Mutating a minibinder against a DUF6514 family protein

Our starting design was an 88-residue helical minibinder, modelled lying against a DUF6514 family protein from Oscillospiraceae. The structures and binding effects that follow were all inferred by computation, and none was observed in an experiment.

The target sequence, possibly one domain of the protein: MNRKSGRKQRMVIYQVIEEILEISEIGSYTTFGICAYQKAGDDPKQLSHVPDVFLHREEAERFAGMCNRLELDVSHLFDVIADIL

The starting binder sequence: NPENMSEPKRIALELIERAFGPDPQLRALAPAYGRILEEVPESVAERAIDIYASMVEAGADVDRDPEARERLRSAIGHVLRPGKEAAQ

In silico complex, binder last:
């Protein structure tokens, strides 16, 4: 196990967040975003929130799972999302 | 390549840049939506333009109002993501 500066990211959890957006020209629709949390102590700290990335929950869950398996650094989240769109 | 795009797609590309470019974190998404735009039917680009036109008619100022800009970003995503699925 590597104990250097990368340790600040080993407690990061990526989760899907469901949102309902309303755009008067389009109506109401469900969308799925990604939140990154630093799970430290009793109070998780939100590190990043990317709303409205996926239209389907299963896509979002696969993406969040991948981020967790790869231990993705939060600084790369937006770039990875741009690649998979 | 914007030079090879139809007029509706060039207009929609400009809307994408105006919607995502001002926010450093969101700026990375503009090229991704640009790639989708190149592959979708012209009617998808036209729909994005029609939604924007309706927003402007209702008084939206996407260049000066962050809330209007956020609505435009959502409209772009709503239109382009299903259009990409249809094109594939």
């Amino acid at each position: 196990m590597n104990r250097k500066s990368g340790r600040k990211q080993r407690m990061v959890i990526y989760q899907v967040i469901e949102e309902i957006l309303e755009i008067s020209e389009i109506g109401s629709y469900t969308t799925f975003g990604i939140c990154a949390y630093q799970k430290a102590g009793d109070d998780p700290k939100q590190l990043s929130h990317v709303p409205d990335v996926f239209l389907h929950r299963e896509e979002a869950e696969r993406f969040a799972g991948m981020c967790n398996r790869l231990e993705l650094d939060v600084s790369h989240l937006f770039d990875v999302i741009a690649d998979i769109l | 390549n914007p030079e090879n795009m139809s007029e509706p797609k060039r207009i929609a590309l400009e809307l994408i840049e105006r919607a995502f470019g001002p926010d450093p974190q969101l700026r990375a998404l503009a090229p991704a939506y640009g790639r989708i735009l190149e592959e979708v039917p012209e009617s998808v680009a036209e729909r994005a333009i029609d939604i924007y036109a309706s927003m402007v008619e209702a008084g939206a100022d996407v260049d000066r109002d962050p809330e209007a800009r956020e609505r435009l970003r959502s409209a772009i995503g709503h239109v382009l993501r299903p259009g990409k699925e249809a094109a594939q």

The binder met the target with three helices. Helix 2 lay along the target's helical end, covering Phe78, Ile81, Ala82 and Leu85, mostly with hydrophobic side chains. Helix 3 rested on target Glu25 and Ile26. Helix 4 ran past target Ile26 and Tyr29 to the loop carrying Asp52, Val53 and Leu55. Each mutant was built on the best design so far, the current lead, and compared with it. At first, that was the starting design.

Mutant 1. Under H78Q, the binder's predicted affinity dropped steeply. Binder His78, in helix 4, had packed against target Ile26 and Tyr29, whereas the glutamine mutant could not be placed on the target with confidence. A flat ring can lie snugly against aliphatic and aromatic neighbours, and a flexible amide was probably a poor substitute.

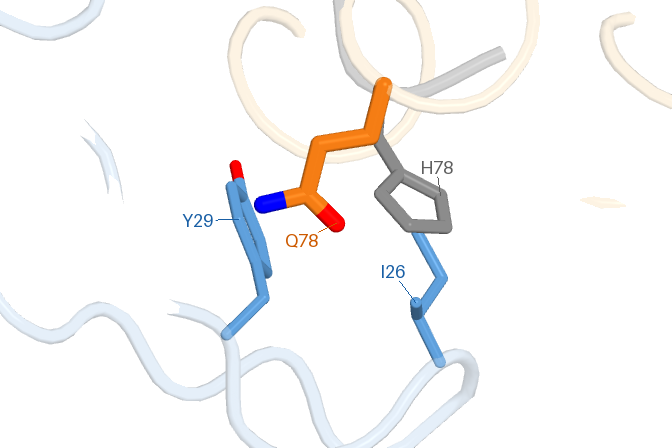
H78Q is overlaid on the earlier design's pose beside target Ile26 and Tyr29, with the old side chain gray, the new one orange and target residues blue, as in the other close-ups. Throughout, dashed lines are the polar contacts of just the one model drawn; the text follows the consensus of the predictions, so the two can differ.

Mutant 2. With Q25I in place, the current lead was predicted to remain by far the better binder. Binder Gln25, in helix 2, had rested on target Phe78, and with isoleucine no reliable arrangement emerged. A greasier residue might seem a natural partner for phenylalanine, but isoleucine branches close to the backbone and may have lacked the reach or shape to follow the ring.

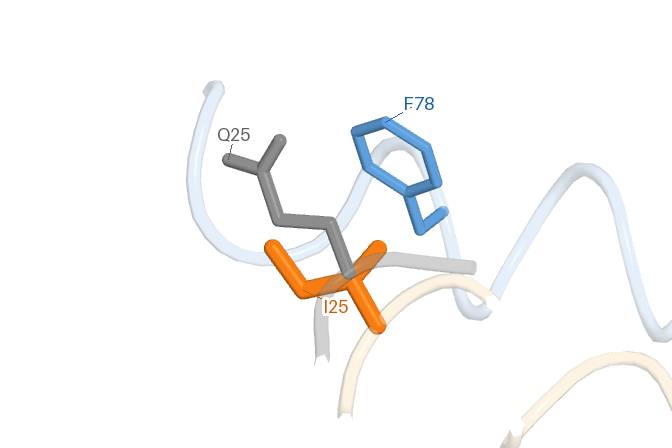
Q25I is overlaid on the earlier design's pose beside target Phe78.

Mutant 3. The R81E and K84V mutant's engagement with the target likely faded sharply. In helix 4, binder Arg81 had formed a salt bridge with target Asp52, hydrogen-bonded to the backbone of Asp52 and Val53, and leaned on both residues and Leu55. Binder Lys84 had hydrogen-bonded to the backbone of target Leu85. The mutant's position was uncertain. Glutamate could be repelled by Asp52, and valine has no side-chain donor, but the pairing left each mutation's share unknown.

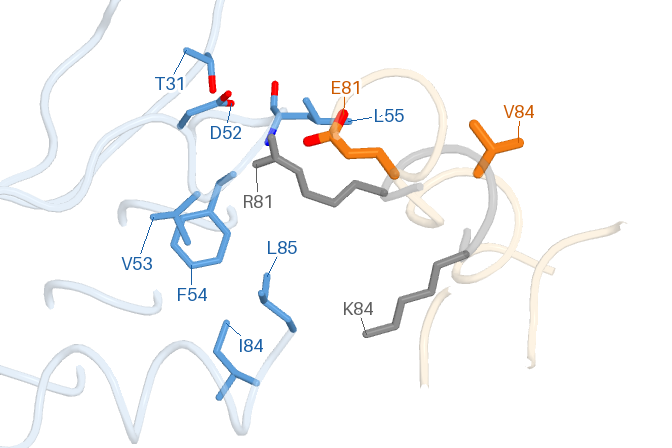
R81E and K84V are overlaid on the earlier design's pose among target Thr31, Asp52, Val53, Phe54, Leu55, Ile84 and Leu85.

Mutant 4. Under R35I, computed affinity moved far downward. Binder Arg35, in helix 2, had reached the backbone of target Ala82 with a hydrogen bond, and the mutant found no convincing way to dock. Isoleucine cannot make that bond, but it also puts a bulky branch right beside the helix backbone, so shape may have been the trouble.

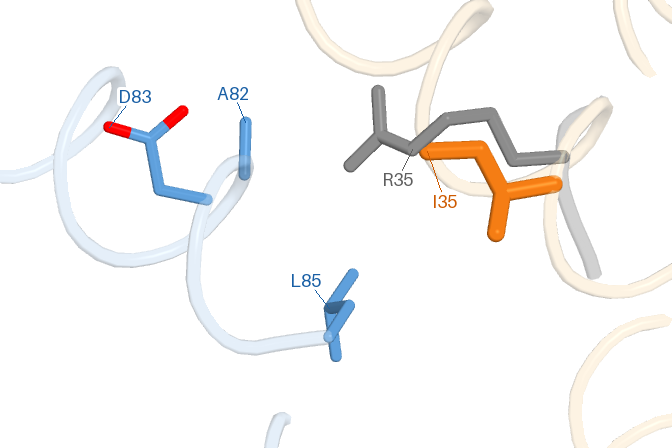
R35I is overlaid on the earlier design's pose near target Ala82, Asp83 and Leu85.

Mutant 5. Once A75G was made, the current lead was still predicted to be the better binder. Binder Ala75, in helix 4, had only grazed target Ile23 and Ile26, yet the glycine mutant had no dependable placement. So light a contact hardly explained the loss. Glycine's flexibility may have loosened the helix.

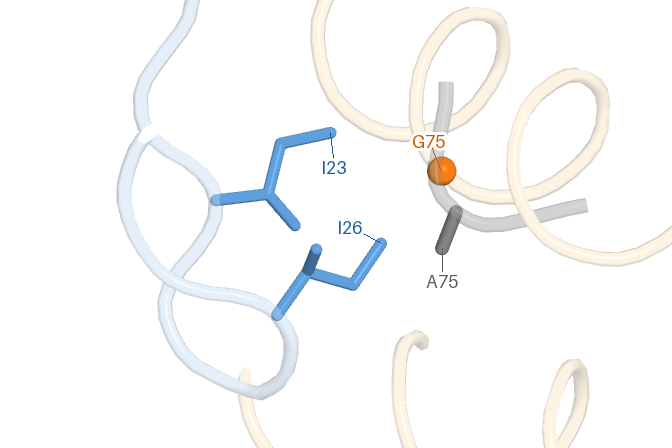
A75G is shown beside target Ile23 and Ile26.

Mutant 6. The Y33K mutant's hold on the target likely weakened greatly. Binder Tyr33, in helix 2, had packed on target Leu85, and with lysine the complex could not be modelled confidently. Replacing a broad aromatic face with a thin, charged chain presumably left that leucine poorly covered.

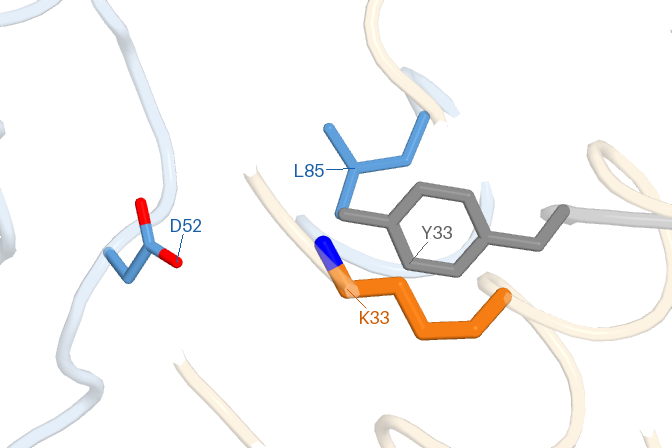
Y33K is shown with target Asp52 and Leu85.

Mutant 7. Under S74H, predicted affinity rose steeply, and this mutant became the current lead. Binder Ser74, in helix 4, had hydrogen-bonded to target Asp52 and, through its backbone, to Tyr29. Histidine gave up the Tyr29 bond, kept a bond to Asp52, and packed against target Leu21, Ile23 and Asp52. The ring seemed to fill space that serine left empty while still satisfying the aspartate. In helix 3, binder Met55 took over from Ser54 against target Glu25.

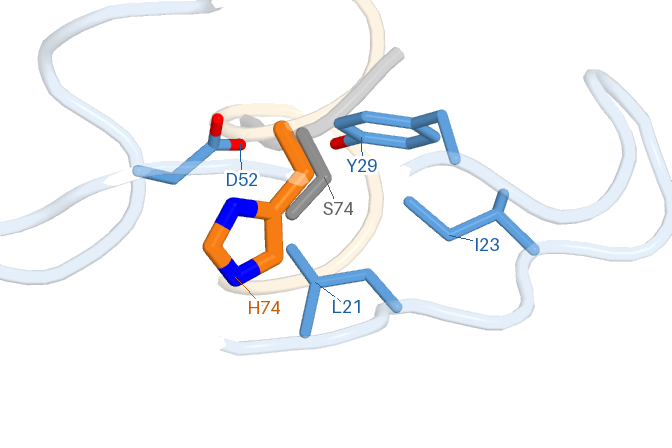
S74H is shown among target Leu21, Ile23, Tyr29 and Asp52.

Mutant 8. With L26K introduced, the current lead was expected to stay much the stronger binder. Binder Leu26, in helix 2, had sat against target Phe78, and the lysine mutant settled into no trustworthy position. Leucine can shield an aromatic ring from water, whereas lysine would probably have brought a charge into that oily contact.

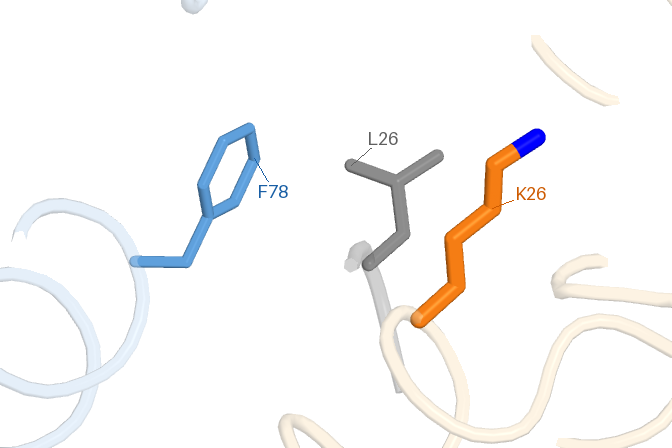
L26K is overlaid on the earlier design's pose beside target Phe78.

Mutant 9. The P31E and E42D mutant's engagement with the target likely intensified, and both mutations were carried forward. Neither binder position, 31 in helix 2 or 42 in helix 3, touched the target consistently before or after. Elsewhere, binder Ala28 shifted from target Phe78 to Asp79, and Ser54 replaced Met55 against target Glu25. Removing a proline may have relaxed helix 2, but the contacts offered no clear explanation, and neither mutation was tested alone.

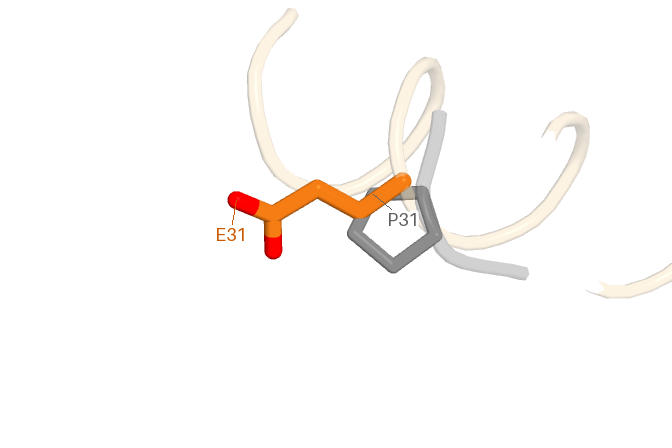
P31E is shown with no target residue near enough to be drawn.

Mutant 10. Under P82K, computed affinity moved far upward, giving us a new current lead. Binder Pro82, in helix 4, had by then lost steady contact with the target, whereas lysine packed on target Leu55. Binder Arg81 and Glu85 also closed onto Leu55, and Glu85 gained a hydrogen bond to target His56. Binder Leu29 let go of target Ile81, and His74 of Ile23. Lysine's long hydrocarbon stem can cover a leucine, and removing proline may have let this end of the helix settle against the loop.

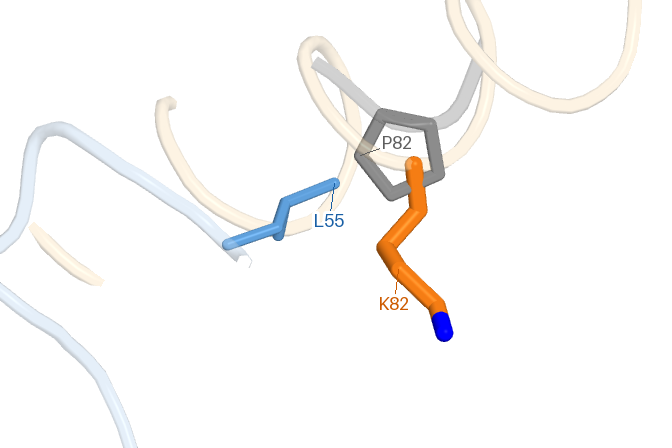
P82K is shown beside target Leu55.

Mutant 11. With H74M in place, the current lead was predicted to remain the better binder. Binder His74 had packed on target Leu21, Pro51 and Asp52 and hydrogen-bonded to Asp52. Methionine kept only the Leu21 contact, although binder Leu29 regained target Ile81. Taken with serine, this suggested that the site favored bulk and a polar partner for the aspartate together.

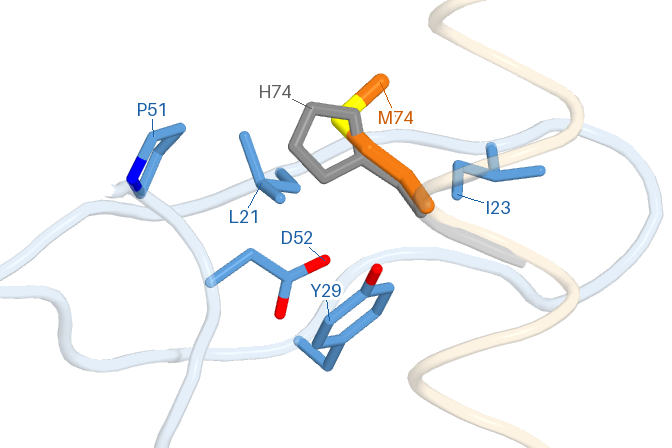
H74M is shown among target Leu21, Ile23, Tyr29, Pro51 and Asp52.

Mutant 12. The R81I mutant's grip on the target likely slackened severely. Binder Arg81 had held target Asp52 by a salt bridge and a backbone hydrogen bond while lying along Asp52, Val53 and Leu55. With isoleucine, no credible complex formed in the model. This isolated position 81 and suggested that a short hydrophobic residue could not replace arginine's reach, charge and donors.

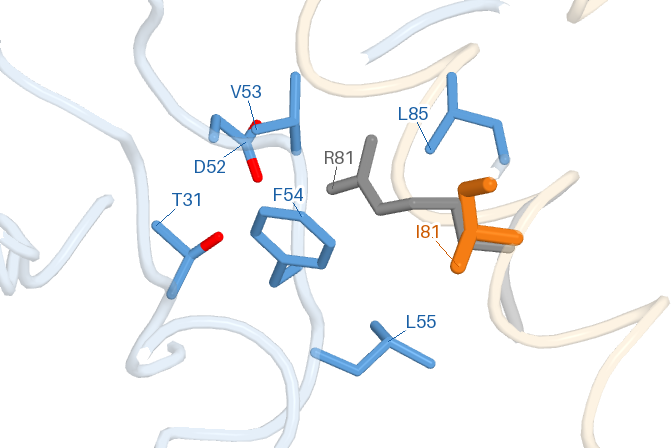
R81I is overlaid on the earlier design's pose among target Thr31, Asp52, Val53, Phe54, Leu55 and Leu85.

Mutant 13. Under I51S, predicted affinity hardly moved, and the current lead stayed. Binder Ile51, in helix 3, had packed on target Glu25 and Ile26. Serine instead hydrogen-bonded to the backbone of target Ser24, while binder Val79 picked up target Ile26 and His74 regained Ile23. The new contacts apparently offset the lost ones.

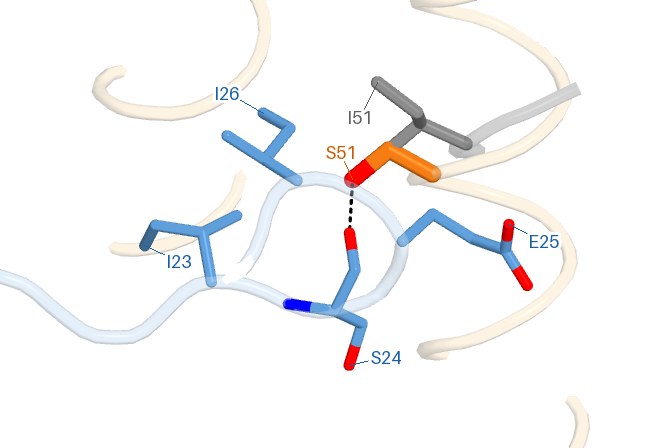
I51S is shown beside target Ile23, Ser24, Glu25 and Ile26.

Mutant 14. With A32Q and R71Q together, the current lead was roughly matched as a predicted binder, and neither mutation was kept. In helix 2, binder Gln32 preserved alanine's packing on target Ala82 and Leu85 and added a hydrogen bond to the Leu85 backbone. In helix 4, binder Arg71 had by then been resting on target Ile23, whereas glutamine only brushed Glu22 and Ile23. Binder Ser54 gained a bond to target Ser24, and Arg35 lost its bond to Ala82. Gains and losses may have cancelled, or all may have been minor.

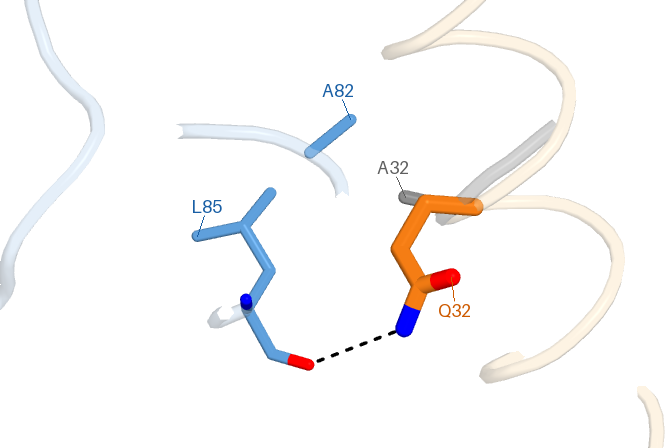
A32Q is shown beside target Ala82 and Leu85.

Mutant 15. The R35M mutant's engagement with the target likely remained steady, so the current lead was retained. Binder Arg35's hydrogen bond to the backbone of target Ala82 disappeared, and methionine made no lasting contact. That bond therefore looked dispensable here. Unbranched methionine may suit the helix better than isoleucine did, although isoleucine was tried on an earlier design.

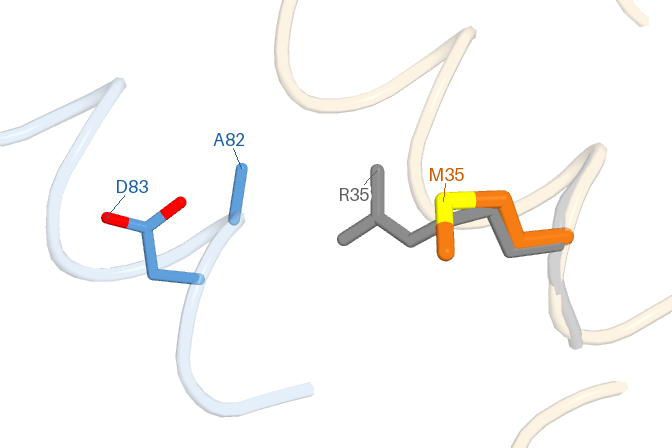
R35M is shown near target Ala82 and Asp83.

Mutant 16. Under R35V and R81M, computed affinity fell a long way. Binder Arg35 had bonded to target Ala82, Arg81 had gripped the target loop at Asp52, Val53 and Leu55, and the mutant could not be positioned reliably. Methionine has length but no charge to pair with Asp52, while valine branches as isoleucine does. Either mutation could have been responsible.

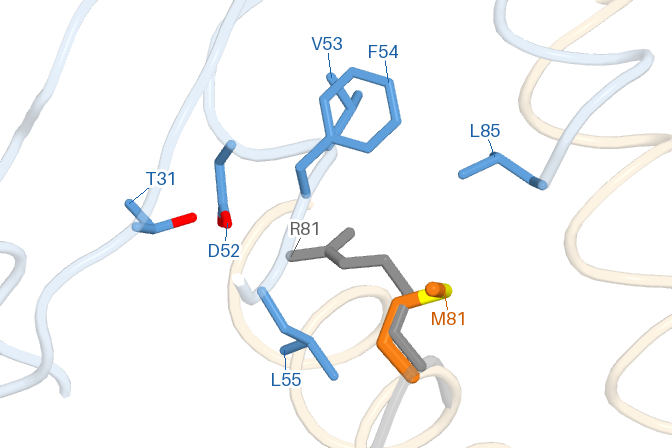
R81M is overlaid on the earlier design's pose among target Thr31, Asp52, Val53, Phe54, Leu55 and Leu85.

The best design overall was mutant 10, carrying S74H, P31E, E42D and P82K. It was predicted to bind far better than the starting design, with a confidently modelled interface.

Its sequence: NPENMSEPKRIALELIERAFGPDPQLRALAEAYGRILEEVPDSVAERAIDIYASMVEAGADVDRDPEARERLRHAIGHVLRKGKEAAQ

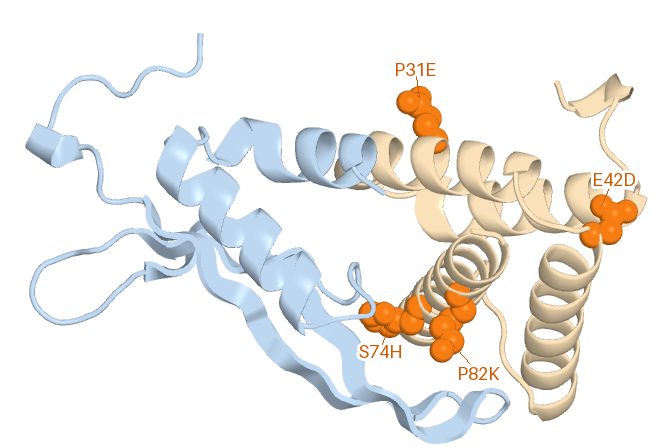
The whole final complex is shown with the target pale blue, the binder pale orange and the side chains that differ from the start as orange spheres.

So what did this target want from a binder? Along its helical end, the predictions favored close, uncharged packing: binder Gln25 and Leu26 on target Phe78, and aromatic Tyr33 on target Leu85. Along its strands and loop, they favored binder His78 against target Ile26 and Tyr29, a ring that could both pack and hydrogen-bond at binder position 74, and the long, positive Arg81 facing target Asp52. Lysine was preferred to proline at binder position 82, beside target Leu55.

The predictions left room for serine at binder position 51, methionine at 35, and glutamines at 32 and 71 together. They argued against lysine at 26 or 33, isoleucine at 25 or 35, glycine at 75, methionine at 74, glutamine at 78, and giving up the arginine at 81.